The starting design is an 87-residue helical minibinder modelled against a bacterial PPOX class F420-dependent enzyme. All structures and binding effects here are computed estimates that experiments would have to confirm.

Target: MGTNQRNLVRMSAAEVEAYLAVHRAATMATLCPDGLIHQVAMYFAWFDGAVHMLSKAKAQKVANLRRDSRCSIHVESGERYEELAGVNLAGRAELFDDEEMLWRIGKKMNERQQGTAWHESRRAGVAAALRNRVGICVRPERIVSWDHSKLPQRSDPAG

Starting design: SKEEIRKIEDKIADLQKKFAKAKMNGEEVSEEDIKEAANLLLEWGEKTFEDPKELADYLEHLDLTPEAVIDYFVGGAKLFDLEEILN

The binder's helices gather around the target's helix from Glu120 to Leu130. Its first helix lies against target Ala128 and forms salt bridges from Glu9 and Asp10 to target Arg131. Binder Trp44 rests on target Arg123 and Ala124, while the loop bearing binder Leu79 and Phe80 meets target Ala129 and its neighbors. This is the first working design.

The first variant changes glycine 76 to alanine and leucine 82 to proline, and in a word its predicted effect is neutral. Ala76 touches target Gly125, and Pro82 lies along the target strand at Ala41, Met42 and Tyr43, which leucine only grazed. Losses elsewhere, including binder Tyr72's hydrogen bond to the target Ser121 backbone, may offset this. Neither mutation is kept.

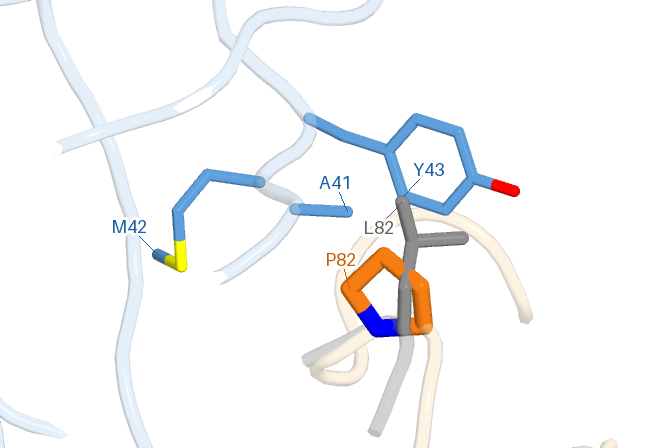
Leucine 82 to proline beside target Ala41, Met42 and Tyr43, with the old side chain gray, the new one orange and target residues blue. Dashes in these pictures mark polar contacts in a single prediction; the text goes by what most predictions agree on, which may be fewer bonds.

Under tyrosine 72 to asparagine and aspartate 81 to glutamate, computed affinity hardly moves. Asn72 keeps the hydrogen bond to target Ser121 but gives up packing on Arg122, and Glu81 preserves the salt bridge to target Lys61. Retaining these polar contacts may explain the tolerance. The working design stays.

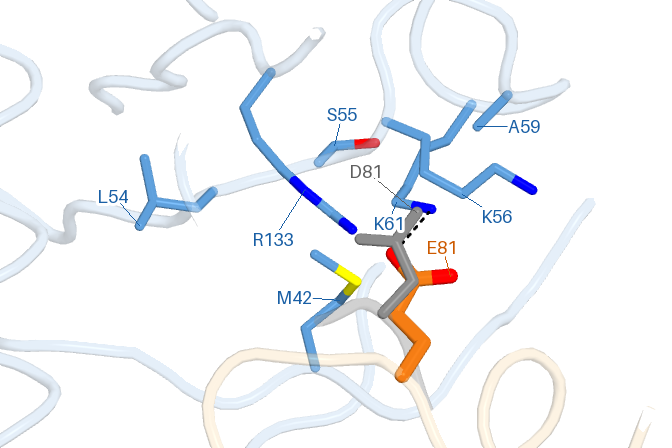
Aspartate 81 to glutamate near target Lys56, Lys61 and Arg133.

Against the working design, glutamine 16 to lysine with glutamate 84 to alanine is predicted to leave a far poorer binder. Gln16 had bonded to the target Gly125 backbone, and Glu84 had paired with target Arg133 beside Lys56. No reliable placement emerges for the variant, which is dropped. Making the binder more positive near this basic patch is a plausible cause.

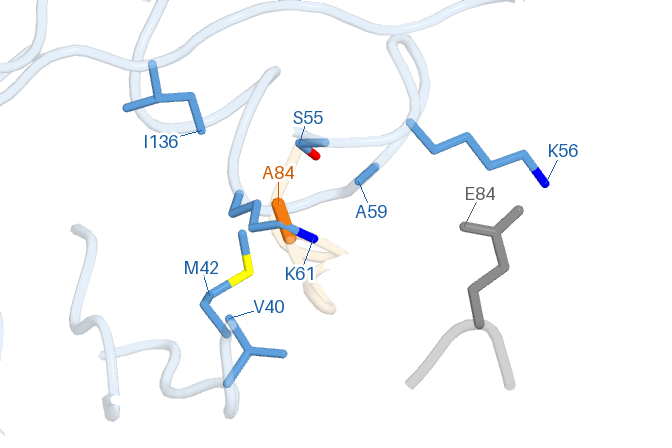
Glutamate 84 to alanine, laid onto the earlier pose, near target Met42, Lys56 and Lys61.

Modeling suggests that with glutamate 9 and aspartate 57 both changed to leucine, the binder loses much of its affinity. Leucine cannot reproduce Glu9's salt bridge to target Arg131, while Asp57 had only brushed target His119. The docking is too uncertain to show new contacts, and the pair is discarded.

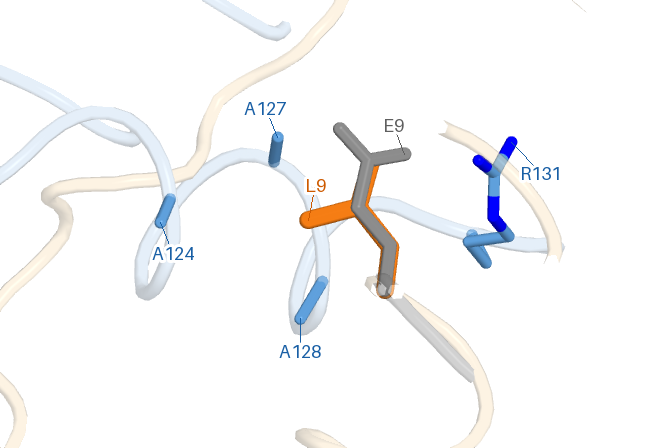
Glutamate 9 to leucine, laid onto the earlier pose, near target Ala127, Ala128 and Arg131.

Summed up briefly, the prediction for alanine 56 to lysine with phenylalanine 80 to methionine is far worse. Binder Ala56 had no lasting contact, whereas Phe80 sat against target Ala129 and Arg133. Losing that ring could matter, but without a trustworthy model of the complex, the added lysine cannot be excluded as the cause. Neither is retained.

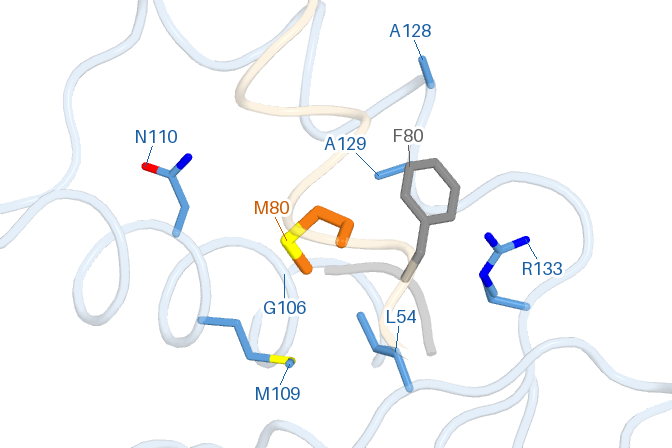
Phenylalanine 80 to methionine among target Leu54, Met109, Ala129 and Arg133.

With methionine 24 to isoleucine and phenylalanine 80 to leucine, expected affinity stays about level. Position 24 makes no consistent contact either way. Leu80 keeps target Ala129 but loses Arg133, while binder Leu79 gains target Gly106. A ring at 80 therefore seems dispensable in this setting, though the working design is unchanged.

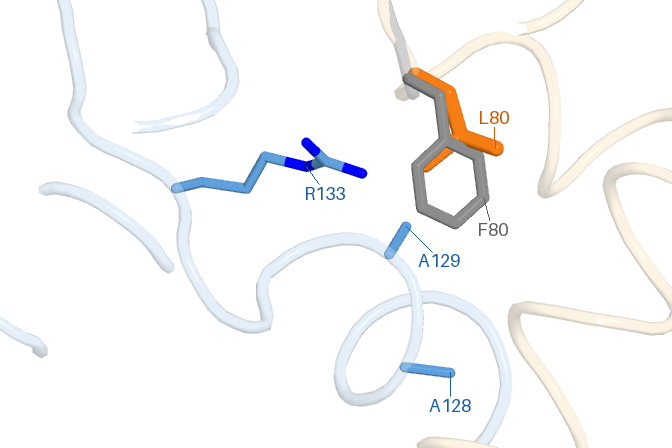
Phenylalanine 80 to leucine beside target Ala128, Ala129 and Arg133.

Glycine 75 to asparagine with leucine 82 to proline is predicted to give a better binder. Asn75 rests against target Gln114, which glycine scarcely reached, and Pro82 again covers target Ala41 through Tyr43. The same proline brought no net gain alongside Ala76, so its partner appears to matter, though neither mutation is tested alone. Both enter the working design.

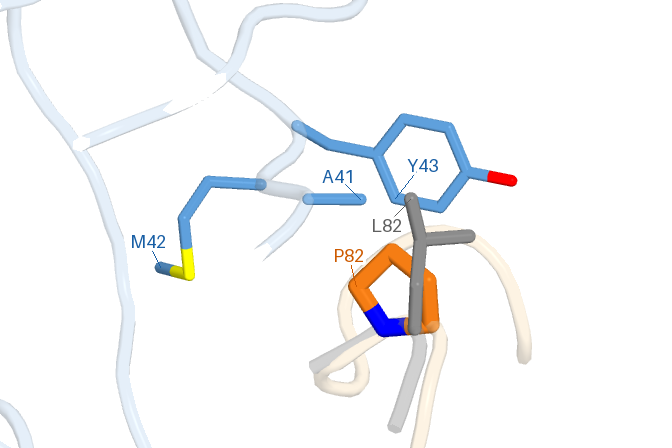
Leucine 82 to proline against target Ala41, Met42 and Tyr43.

Modeling suggests that upon isoleucine 12 to methionine and alanine 13 to glutamate, affinity falls sharply. Both original residues sat on target Ala128. Met12 extends to Ala124, and Glu13 trades its packing for a salt bridge to target Lys56. Binder Tyr58's packing and Tyr72's hydrogen bond at target Ser121 disappear, hinting that the fit has shifted. The variant is set aside.

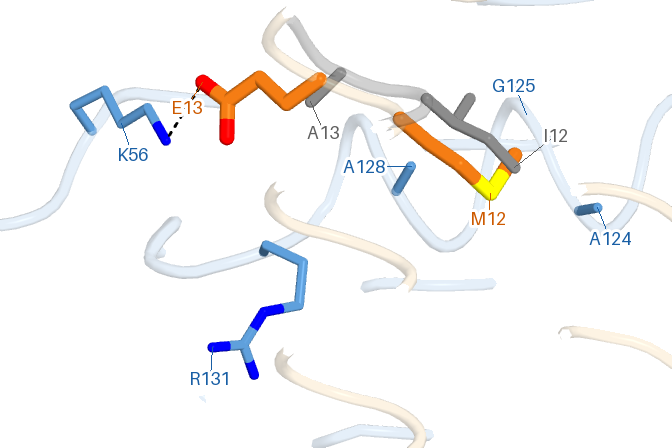
Isoleucine 12 to methionine and alanine 13 to glutamate near target Lys56, Ala124 and Ala128.

For tryptophan 44 to methionine with glutamate 84 to tryptophan, the computed verdict is much worse. The pair removes a broad ring from target Arg123, Ala124 and Ala127, along with the acid facing target Arg133. No dependable pose remains, and either loss could be responsible. Neither mutation carries forward.

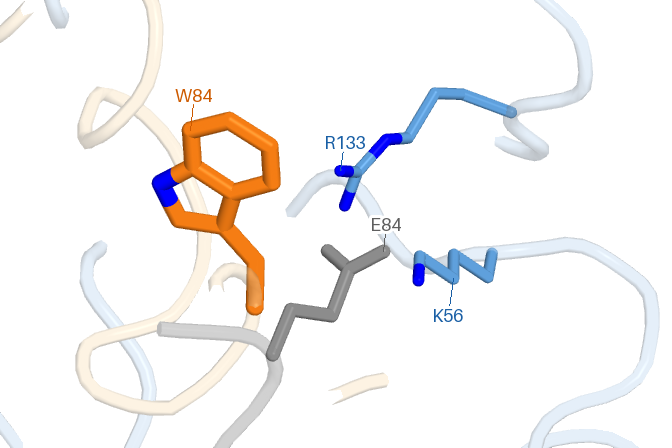
Glutamate 84 to tryptophan near target Lys56 and Arg133.

Under glutamine 16 to aspartate and aspartate 81 to serine, predicted affinity drops steeply. The shorter Asp16 loses the hydrogen bond to target Gly125. Ser81 finds the target Ala41 backbone, but gives up the bond to the Lys56 backbone and the salt bridge to Lys61. That looks like a poor exchange, and it is not adopted.

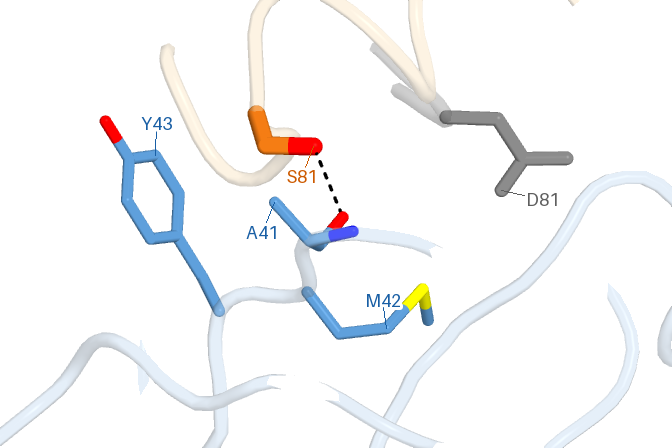
Aspartate 81 to serine beside target Ala41, Met42 and Tyr43, with the old binder laid onto the new pose.

Against the working design, alanine 13 to glutamate with glutamate 84 to tryptophan is expected to bind far more weakly. Glu13 again leaves target Ala128 for Lys56, and the same Ser121 contacts vanish. Trp84 finds no stable partner in place of target Arg133. A new salt bridge evidently need not repay what is lost around it. The working design stands.

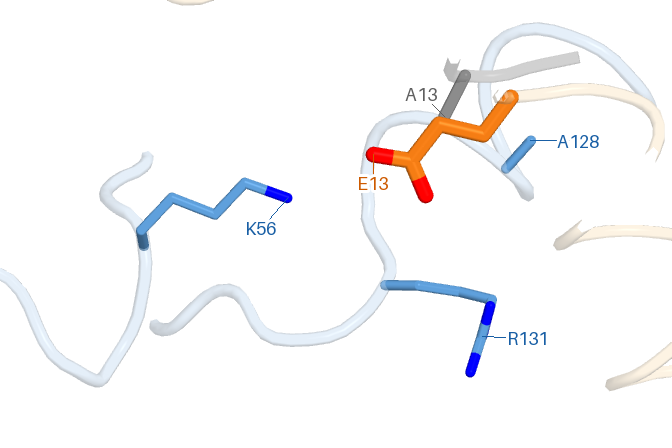
Alanine 13 to glutamate near target Lys56, Ala128 and Arg131.

Modeling points to a large loss of affinity from glutamate 9 to leucine with leucine 62 to isoleucine. Leu9 keeps target Ala127 and Ala128 but loses Arg131. Ile62 sits closer to target Ser121, while binder Tyr72 loses a hydrogen bond to the target Arg122 backbone. This variant is also dropped, and the recurrence of Leu9 suggests that an acid suits this position.

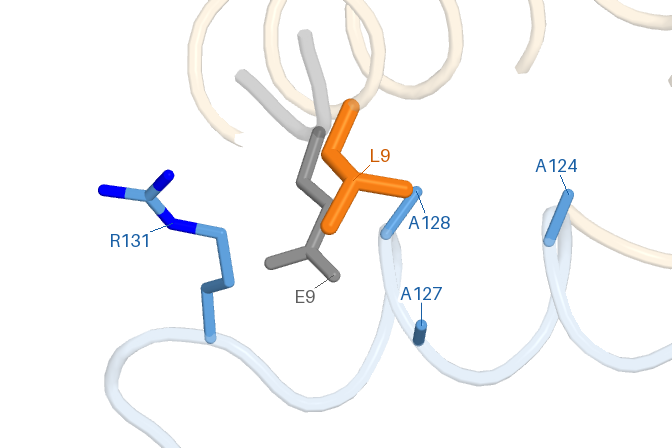
Glutamate 9 to leucine near target Ala124, Ala127, Ala128 and Arg131.

Put briefly, arginine 6 to tyrosine with alanine 13 to phenylalanine is predicted to be far worse. Tyr6 removes a like-charge pairing with target Arg131 and bonds to it through its own backbone, which looks helpful. Phe13, however, only skims target Ala128, where alanine fitted closely, and binder Asp81 loses its bond to target Lys56. Bulk at 13 may be the problem, and neither mutation is kept.

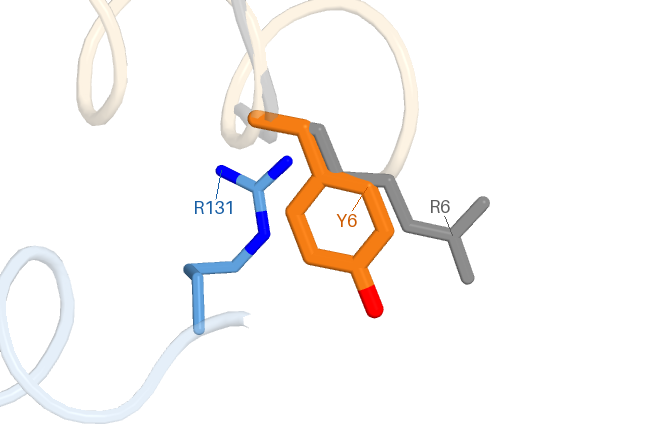
Arginine 6 to tyrosine beside target Arg131.

Under tryptophan 44 to phenylalanine and proline 82 to tyrosine, computed affinity moves upward. Phe44 holds the same target residues as tryptophan, Arg123, Ala124 and Ala127. Tyr82 keeps target Ala41 through Tyr43 and adds Ala25. Binder Phe49 also gains target Glu120, and Asp57 and the Asn75 backbone bond to target His119 and Gln113, respectively. Wider coverage may explain the gain, though the credit cannot be divided. This becomes the working design.

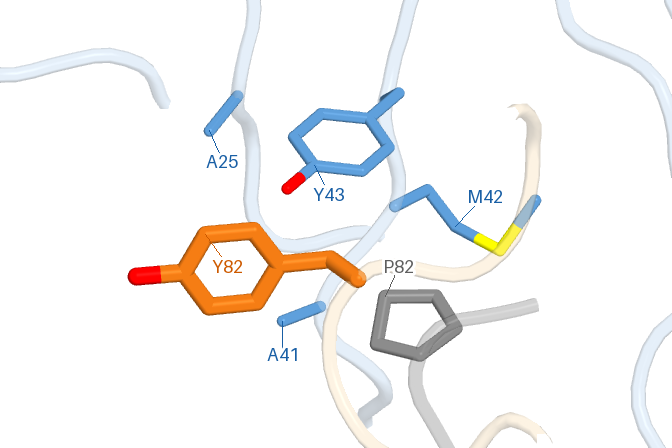
Proline 82 to tyrosine against target Ala25, Ala41, Met42 and Tyr43.

Changing tyrosine 58 and phenylalanine 80 both to methionine is predicted to leave a poorer binder. Met58 still meets target Ser121. Phe80 had by now settled among target Leu54, Gly106, Met109, Ala129, Leu130 and Arg133, whereas Met80 makes only glancing contacts. The flexible chain probably fills this pocket less well, and the pair is not kept.

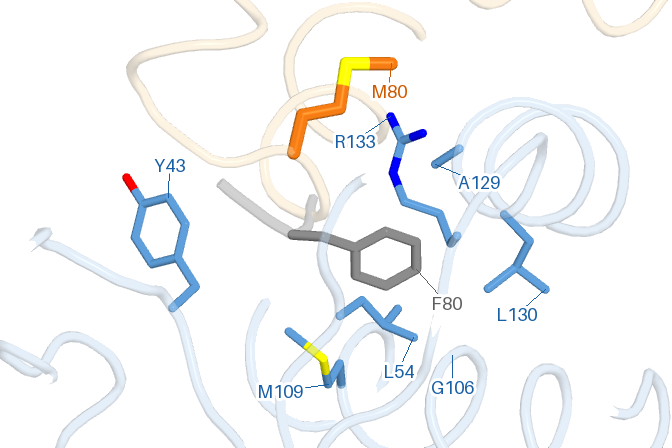
Phenylalanine 80 to methionine among target Leu54, Met109, Ala129, Leu130 and Arg133.

The best design overall carries tryptophan 44 to phenylalanine, glycine 75 to asparagine and leucine 82 to tyrosine. It is predicted to bind far better than the start, with a confidently modelled interface.

Final design: SKEEIRKIEDKIADLQKKFAKAKMNGEEVSEEDIKEAANLLLEFGEKTFEDPKELADYLEHLDLTPEAVIDYFVNGAKLFDYEEILN

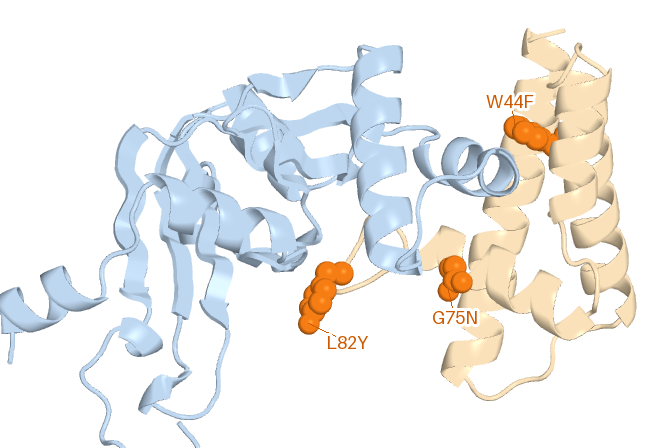
The whole final complex, with the target pale blue, the binder pale orange and side chains that differ from the start as orange spheres.

The predictions favor a binder that fits closely around the target's alanine-rich helix, with small Ala13 against Ala128, Gln16 reaching the Gly125 backbone and an aromatic ring at 44. Binder Leu79 and Phe80 supply hydrophobic packing near target Met109 and Ala129, with leucine tolerated at 80 in the starting design. The best model adds Asn75 by target Gln113 and Tyr82 across the Ala41 to Tyr43 strand. Acids at binder 9, 81 and 84 appear to suit the basic surface formed by target Lys56, Lys61, Arg131 and Arg133, although Glu84 shows no steady contact in the final model. Since every mutation came paired, the cautions are inferences: avoid removing those acids, enlarging position 13, replacing Gln16 with a charged residue or putting methionine at 80.